Design review: an antibody Fv against a bacterial tetratricopeptide repeat protein

The site on this bacterial tetratricopeptide repeat protein poses a problem of mixed chemistry. Its helices present methionines, phenylalanines and a leucine alongside acidic side chains, tyrosines and short glycine-containing loops. A binder has to cover the greasy surface while leaving the nearby polar groups with either water or a hydrogen-bond partner.

Target sequence: MSVAELYETGFQARCDGKYGYAKMMFESILGQEPNHADAQWQMGLIQGFEGDFDGSIATLQKVVDANPAHIHARYDLGMTQMMLGMDEEACAHFHEVLRQDPSHEKAKQQIAYCG

Starting Fv: VH: EVQLVESGGGLVQPKGSLKLSCAASGFTFSSFLMNWVRQAPGKGLEWVARIESKSKSYATYYADSVKDRFTISRDDSQSMLYLQMNNLKTEDTAMYYCVRTVRNIPDVPPGKNTTYWGQGTLVTVSA VL: DIQMTQSTSSLSASLGDRVTISCRASQDISKPLNWYQQKPDGTVKVLIYYASNLQSGVPSRFSGSGSGTDYSLTISNLEQEDIATYFCQQDYNNLWTFGGGTKLEIK

The two are predicted to dock like this:
């Protein structure tokens, strides 16, 4: 399967809650392209859905550090941090999302809850 | 599989002490904030105490009814939540539940809101 | 303290009915409002979080709505397993409070 086919399959599996299968697909991508930002982003999401929020934050932080323009991963990093009460860190990410994309509706919603 | 198993309940005299435990498994315990909730026989649910994760320096919060008598604590290395209950009163008689949760914020996807309740442990405070 | 009021303490309905359980906060809580189901055996589960979000694994016949001070839980197509007590709970601050509960019985 191509990287694109692996990604689409893994994405659908994650949406269906089939996290083991989704991880297999994204790990296959990362075996071929170790720096594939979207596959790393999806792995970070799966960690969060499986309740490993510390691991999710670490993974998503690596994605945004290497890819400063990856808005989706930055928003998801902020959300995960907010769920843990890491308000300063999360709000900084939401502000950065809005600096890059002023029309980002979900980040606008979250900013309302940043003290 | 997420499991929360409370223990340490029992019969105790007024002014006595008990320490409740909650053994957690099937998830990364250190990532979650934890609560104790109790239910007196025939009554509704009453929040007792909360302890934050390491990310909030394990900050603690208590209901006024138990403040200065109860102490919530956790051991992330053993995946254990505790409630030390001192100077117990008959009104402390209740089923005590361990509750795992995350902060309640807007637009959290359903799979990431992972609130779970244990089965409870009974504390009876009687002369 | 934020007081949560469920004005109906018990409610009887028939299988297949639509029922609505109300919850009022003593002040504006801006939607961090959860609904819990307690089965007769004492088991407690979350149904709804943040006023309207359905918890994973909860049947779609459950729904939540509301904002500010007024919130509701709706159960459509009532089923036998819905016999339970339903509690609202505010999570607006670190000091949770619960409503008094609404016991649902099937006629």
């Amino acid at each position: 399967m191509s990287v694109a086919e692996l990604y689409e399959t893994g994405f659908q599996a994650r949406c269906d809650g089939k996290y083991g299968y989704a991880k297999m697909m994204f790990e296959s991508i990362l075996g071929q392209e170790p720096n594939h930002a979207d596959a790393q982003w999806q792995m970070g999401l799966i960690q969060g859905f499986e309740g490993d929020f510390d691991g999710s934050i670490a993974t998503l932080q690596k994605v945004v550090d290497a890819n400063p323009a990856h808005i989706h991963a930055r928003y998801d990093l902020g959300m995960t941090q907010m769920m843990l009460g890491m308000d300063e860190e999360a709000c900084a990410h939401f502000h950065e999302v809005l600096r890059q994309d002023p029309s980002h509706e979900k980040a606008k919603q979250q900013i309302a809850y940043c003290g | 599989e997420v499991q929360l198993v409370e223990s340490g309940g029992g019969l105790v005299q007024p002014k006595g002490s008990l320490k409740l435990s909650c053994a957690a498994s099937g998830f990364t315990f250190s990532s979650f904030l934890m609560n104790w909730v109790r239910q007196a026989p025939g009554k509704g649910l009453e929040w007792v105490a909360r302890i934050e994760s390491k990310s909030k320096s394990y900050a603690t919060y208590y209901a006024d009814s138990v403040k200065d008598r109860f102490t919530i604590s956790r051991d992330d290395s053993q995946s254990m939540l505790y409630l030390q209950m001192n100077n117990l009163k008959t009104e402390d008689t209740a089923m005590y539940y361990c509750v795992r949760t995350v902060r309640n914020i807007p637009d959290v996807p359903p799979g990431k809101n992972t609130t779970y309740w244990g089965q409870g442990t009974l504390v009876t405070v009687s002369a | 303290d934020i007081q949560m009021t469920q004005s109906t303490s018990s409610l009887s309905a028939s299988l297949g009915d639509r029922v609505t359980i109300s919850c009022r906060a003593s002040q504006d809580i801006s939607k961090p409002l959860n609904w819990y189901q307690q089965k007769p055996d004492g088991t407690v589960k979350v149904l709804i979080y943040y006023a309207s979000n359905l918890q994973s694994g909860v049947p779609s016949r459950f729904s939540g709505s509301g904002s500010g001070t007024d919130y509701s839980l709706t159960i459509s197509n009532l089923e036998q397993e819905d016999i339970a007590t339903y509690f609202c709970q505010q999570d607006y601050n670190n000091l949770w409070t619960f409503g008094g509960g609404t016991k649902l019985e099937i006629k």

All structures and binding effects described here are computed predictions, and none is an experimental result. Binder residues carry H: or L: for the heavy or light chain, and target residues have no prefix. Numbering runs sequentially along each chain and follows no antibody scheme.

In the starting model, CDR-H3 makes most of the contacts, covering F49, F53, M79, M82 and M83 and reaching Q110 and Y113. CDR-H1 meets F53 and D54, CDR-H2 lies against L84, G85 and M86, and the light chain contributes through L:Y50. Each mutant is made from and compared with the parent, the best design up to that point.

1. H:T28R in CDR-H1, with H:E52F in CDR-H2, greatly reduces predicted binding. In the parent, H:T28 only grazes G51 and D52, and H:E52 has no consistent contact with the target. The mutant cannot be placed reliably, so its contacts offer no explanation. Arginine might seem suited to this acidic edge, but both substitutions add bulk, and either could disturb the surrounding loops. Neither is kept.

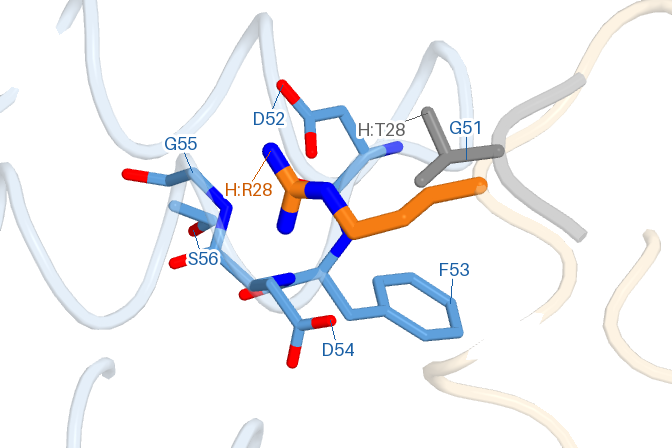
H:T28R is overlaid on the parent's pose near G51, D52, F53 and D54, with the old side chain gray, the new one orange and target residues blue. These views use one predicted model apiece and draw its polar contacts as dashes; the text goes by what most predictions agree on, which may be fewer bonds.

2. With H:I105W and H:P109F, both in CDR-H3, predicted binding is sharply reduced. The parent's H:I105 rests against M79, M82 and M83, and H:P109 against F49, while the mutant has no dependable bound structure. A hydrophobic surface need not have room for large rings, and removing a proline may also loosen the loop. The parent stands.

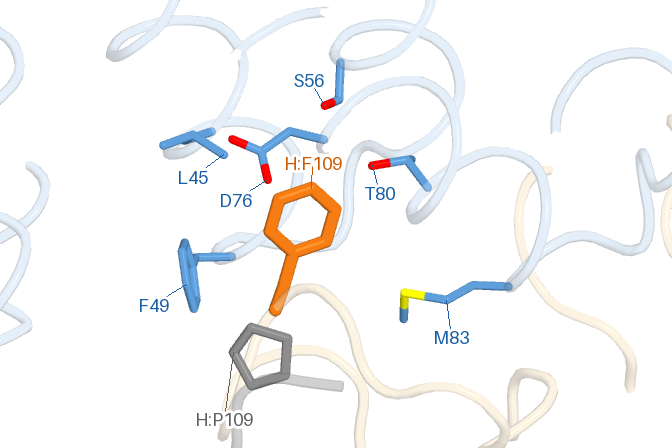
H:P109F is overlaid on the parent's pose beside L45, F49, T80 and M83.

3. The CDR-H3 pair H:V102A and H:I105L leaves predicted binding much reduced. H:V102 normally sits against F53 and M83, adjoining the methionines that H:I105 covers. Alanine shortens one side chain, and leucine moves the branch point of the other. The mutant's placement is uncertain, but the result suggests that at least one position needs a particular shape as well as hydrophobicity. Both substitutions are dropped.

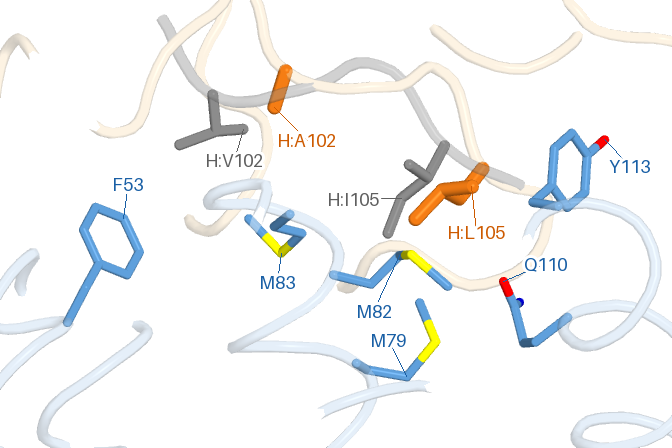
H:I105L and H:V102A are shown with F53, M79, M82 and M83.

4. Combining H:V102I and H:P106Q in CDR-H3 strongly reduces predicted binding. In the parent, H:P106 lies against Q109, Q110 and Y113, and its backbone hydrogen-bonds to Q110. No trustworthy pose emerges for the mutant. Isoleucine may crowd the space that valine fills beside F53 and M83, or glutamine may be a poor replacement for proline. The pair cannot separate these explanations and is not retained.

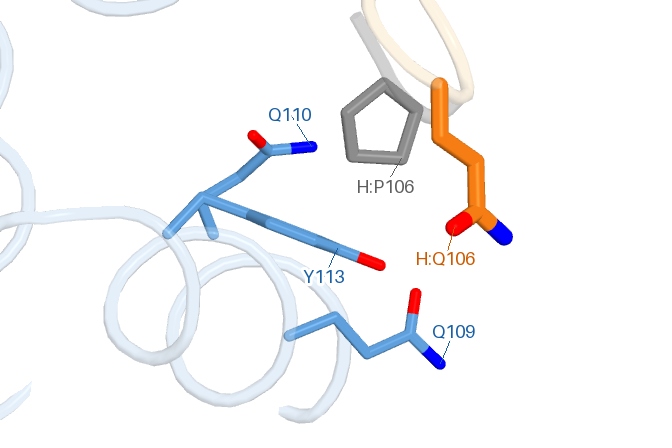
H:P106Q is shown with Q109, Q110 and Y113.

5. For H:K112I in CDR-H3 with L:K31M in CDR-L1, predicted binding is reduced. Isoleucine keeps the lysine's contacts with F49 and M83 and adds F53, while H:P109 now also touches M83. Neither residue at L:31 engages the target steadily. The added packing does not explain the loss, which could come from either substitution, and the parent stays.

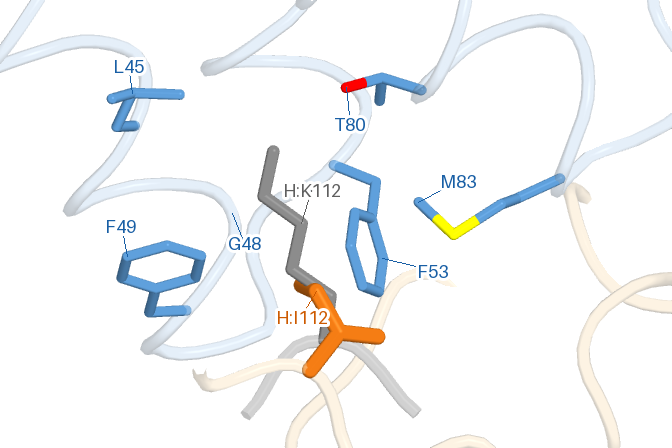
H:K112I is shown among G48, F49, F53 and M83.

6. H:K112E in CDR-H3 and L:Y50I in CDR-L2 together reduce predicted binding severely. The parent's lysine can lay its hydrocarbon stem across F49 and M83, whereas glutamate would bring a negative charge close to that surface. Isoleucine also cannot reproduce the hydrogen bond from L:Y50 to Y113. Both costs are inferences, because the mutant has no reliable pose. Neither substitution goes forward.

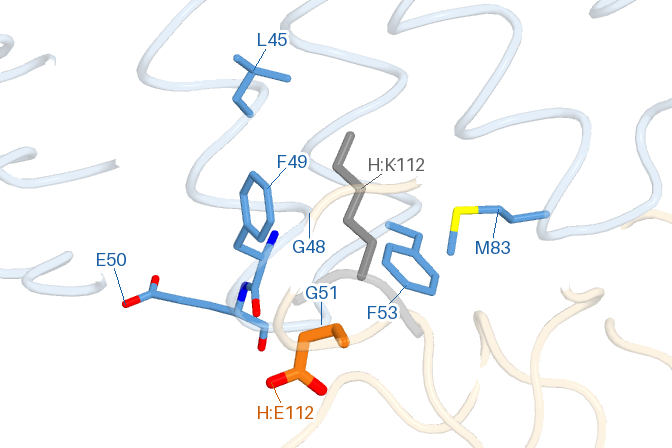
H:K112E is overlaid on the parent's pose near F49, E50, F53 and M83.

7. With H:F32Y in CDR-H1 and H:P106D in CDR-H3, predicted binding is improved. Phenylalanine at H:32 touches only F53. Tyrosine lies against F53, D54 and L84, and hydrogen-bonds to the backbone of F53 and D54 as well as the D54 side chain. H:D106 gives up the proline's packing and only brushes M79 and Q110. Elsewhere, H:R100 gains a hydrogen bond to the G51 backbone, while H:S31 loses its bond to D54 and H:I105 loses contact with M79. Tyrosine, with a ring for the nonpolar surface and a hydroxyl for its polar border, is the likelier source of the gain, though it is not tested alone. This mutant becomes the parent.

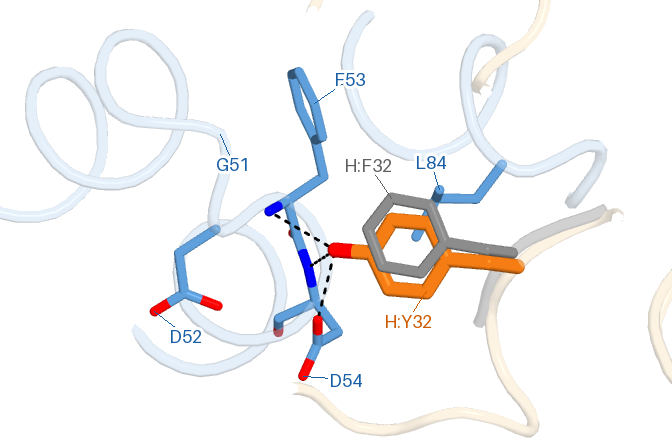
H:F32Y is shown with F53, D54 and L84 in an overlay of the two binders.

8. H:V108L, alone in CDR-H3, improves predicted binding. Both side chains contact M83, but with leucine present, H:I105 regains M79 and H:N113 forms a backbone-to-backbone hydrogen bond with F49. The gain belongs to this substitution, plausibly because leucine's longer reach lets the rest of the loop settle against the helices. It is carried forward.

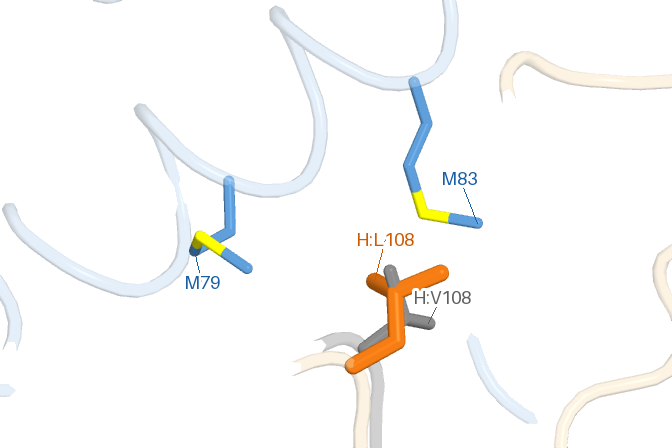
H:V108L is shown beside M79 and M83.

9. The CDR-H3 substitutions H:D107G and H:K112M give improved predicted binding. H:D107 lies against K106 in a salt bridge and hydrogen-bonds to Y75. Glycine surrenders these interactions and merely skims M79 and Q110. H:M112 keeps F49 and M83 and adds F53, as a flexible, uncharged chain well might. Isoleucine reaches the same residues in mutant 5, however, so those contacts alone do not explain the gain. Methionine's unbranched shape, glycine's backbone freedom or both may matter. Both enter the parent.

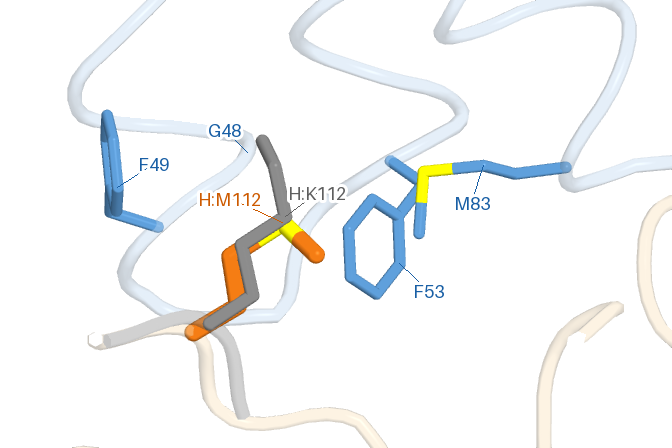
H:K112M is shown with G48, F49, F53 and M83.

10. When the reversion H:Y32F in CDR-H1 accompanies H:G107E in CDR-H3, predicted binding is greatly reduced. The mutant cannot be positioned with confidence. Phenylalanine lacks the hydroxyl that bonds to F53 and D54, so the loss fits an important role for that group. Glutamate may also restrict a loop that now depends on glycine. The parent is retained.

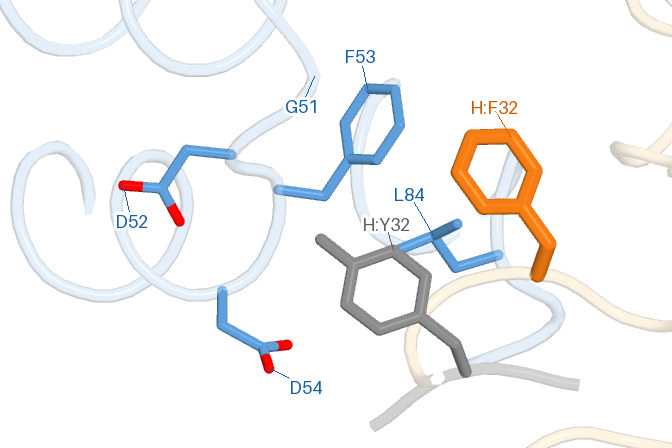
H:Y32F is shown near F53, D54 and L84.

11. H:Y32L in CDR-H1, paired with H:R100K in CDR-H3, sharply reduces predicted binding. Leucine still touches F53 but loses the tyrosine's hydrogen bonds and its packing against D54 and L84. Lysine preserves the arginine's charge without its bond to the G51 backbone. H:T28 trades its bond to D54 for bonds to the backbone of G51 and F53, H:V102 leaves F53, and H:G111 loses its backbone bond to Y19. Hydrophobicity and charge seem insufficient here without the hydrogen-bond geometry, although the two effects are not separated. Both substitutions are discarded.

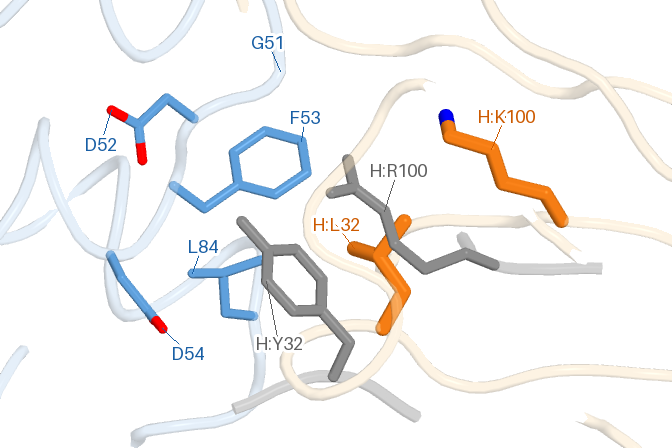
H:Y32L and H:R100K are shown with G51, F53, D54 and L84.

12. With H:S55P in CDR-H2 and H:G111A in CDR-H3, predicted binding is heavily reduced. Proline stays against M86 but loses the serine's hydrogen bond to the L84 backbone, which H:S53 now engages. Alanine loses the glycine's backbone bond to Y19 and makes only glancing contact with Y19 and F49. Although H:S31 regains D54, the bonds from H:Y32, H:R100 and H:N113 to the backbone of D54, G51 and F49, respectively, disappear. Both substitutions restrict backbone conformation, which may explain how widely the changes spread. Neither is kept.

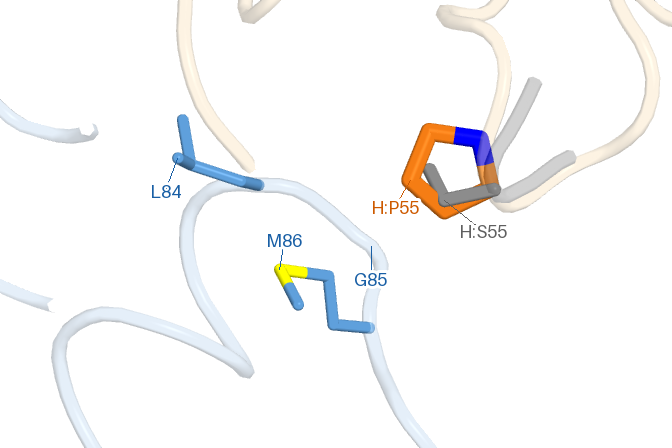
H:S55P is shown beside L84, G85 and M86.

13. H:D106E in CDR-H3 leaves predicted binding essentially unchanged. In the current parent, H:D106 is more engaged than when it first appears: its backbone bonds to Q110, and it both touches and hydrogen-bonds to Y113. Glutamate does the same, suggesting room for an extra methylene but no benefit from it. The parent keeps aspartate.

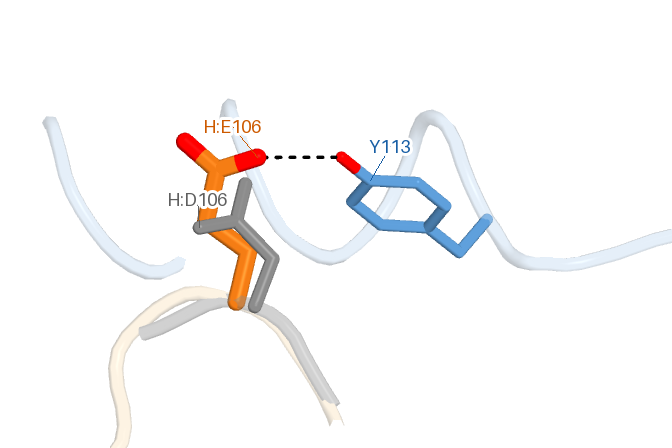
H:D106E is shown next to Y113.

14. After H:S55E in CDR-H2, predicted binding is about the same. Glutamate maintains contact with M86, loses the bond to the L84 backbone and approaches the like-charged E89. The contacts do not show why these apparent costs are tolerated. The serine's hydrogen bond seems dispensable, so its loss alone is unlikely to explain mutant 12. Serine remains in the parent.

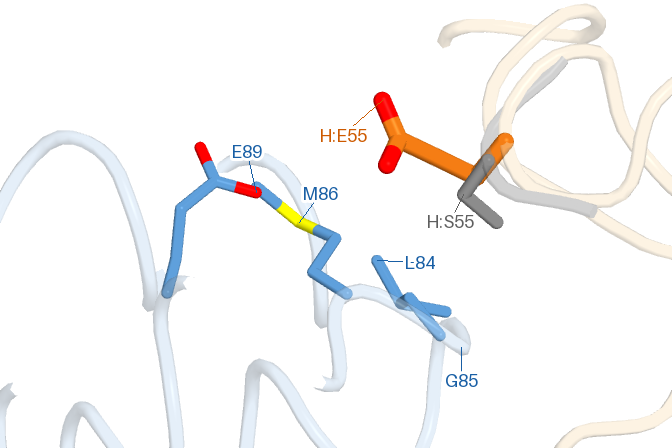
H:S55E is shown with L84, G85, M86 and E89.

15. H:V102F and H:R103F, neighbors in CDR-H3, greatly reduce predicted binding. The parent's valine fits against F53 and M83, while H:R103 lies on M83 and pairs with it backbone to backbone. No credible pose is available for the mutant. Phenylalanine could in principle keep that backbone bond, so crowding or loop distortion by either ring is a plausible cause, as is losing a positive charge near an acidic surface. The parent stands.

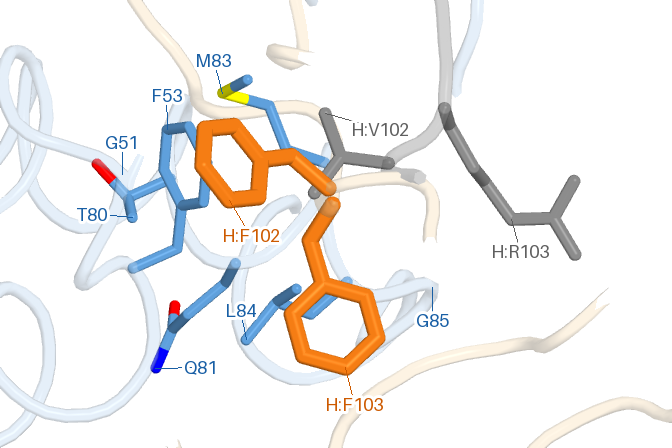
H:R103F and H:V102F are overlaid on the parent's pose near F53, M83, L84 and G85.

The best design overall is mutant 9, which carries H:F32Y, H:P106D, H:D107G, H:V108L and H:K112M with the original light chain. Its predicted binding is greatly improved over the start, and its interface is modelled with confidence.

Final Fv: VH: EVQLVESGGGLVQPKGSLKLSCAASGFTFSSYLMNWVRQAPGKGLEWVARIESKSKSYATYYADSVKDRFTISRDDSQSMLYLQMNNLKTEDTAMYYCVRTVRNIDGLPPGMNTTYWGQGTLVTVSA VL: DIQMTQSTSSLSASLGDRVTISCRASQDISKPLNWYQQKPDGTVKVLIYYASNLQSGVPSRFSGSGSGTDYSLTISNLEQEDIATYFCQQDYNNLWTFGGGTKLEIK

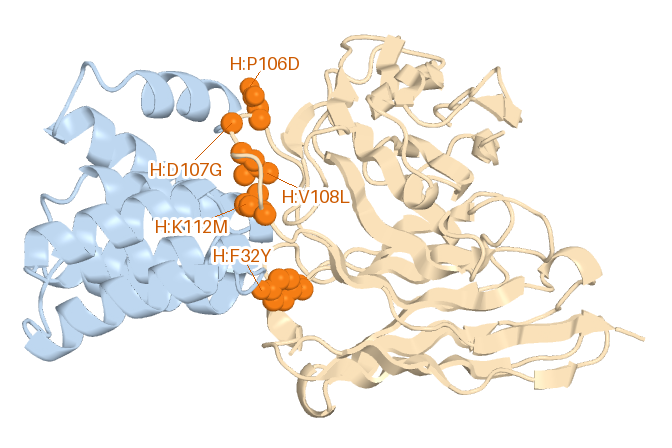
The final complex is shown with the target pale blue, the binder pale orange and the side chains that differ from the start as orange spheres.

The predictions favor a binder that covers F49, F53, M79, M82 and M83 with moderately sized nonpolar side chains. M83 is the hub, met by H:V102, H:R103, H:I105, H:L108 and H:M112, while H:P109 covers F49. Leucine at H:108 is the only gain demonstrated in isolation, and methionine at H:112 is favored together with glycine at H:107.

Around that patch, the models favor hydrogen bonds to the target's backbone: tyrosine at H:32 for F53 and D54, arginine at H:100 for G51, and a CDR-H3 main chain that pairs with M83 and F49. Glycine at H:111 adds a bond to Y19. There is some latitude at H:106, which accepts aspartate or glutamate beside Y113, and at H:55, which accepts serine or glutamate beside M86.

The predictions argue against aromatic bulk at H:102, H:103, H:105 and H:109, against reshaping H:V102 or H:I105, and against removing the H:Y32 hydroxyl or replacing H:R100. Glutamate at H:112 and stiffer backbones at H:55 and H:111 are also best avoided. Each of these cautions rests on paired substitutions, so the cost of any one remains uncertain.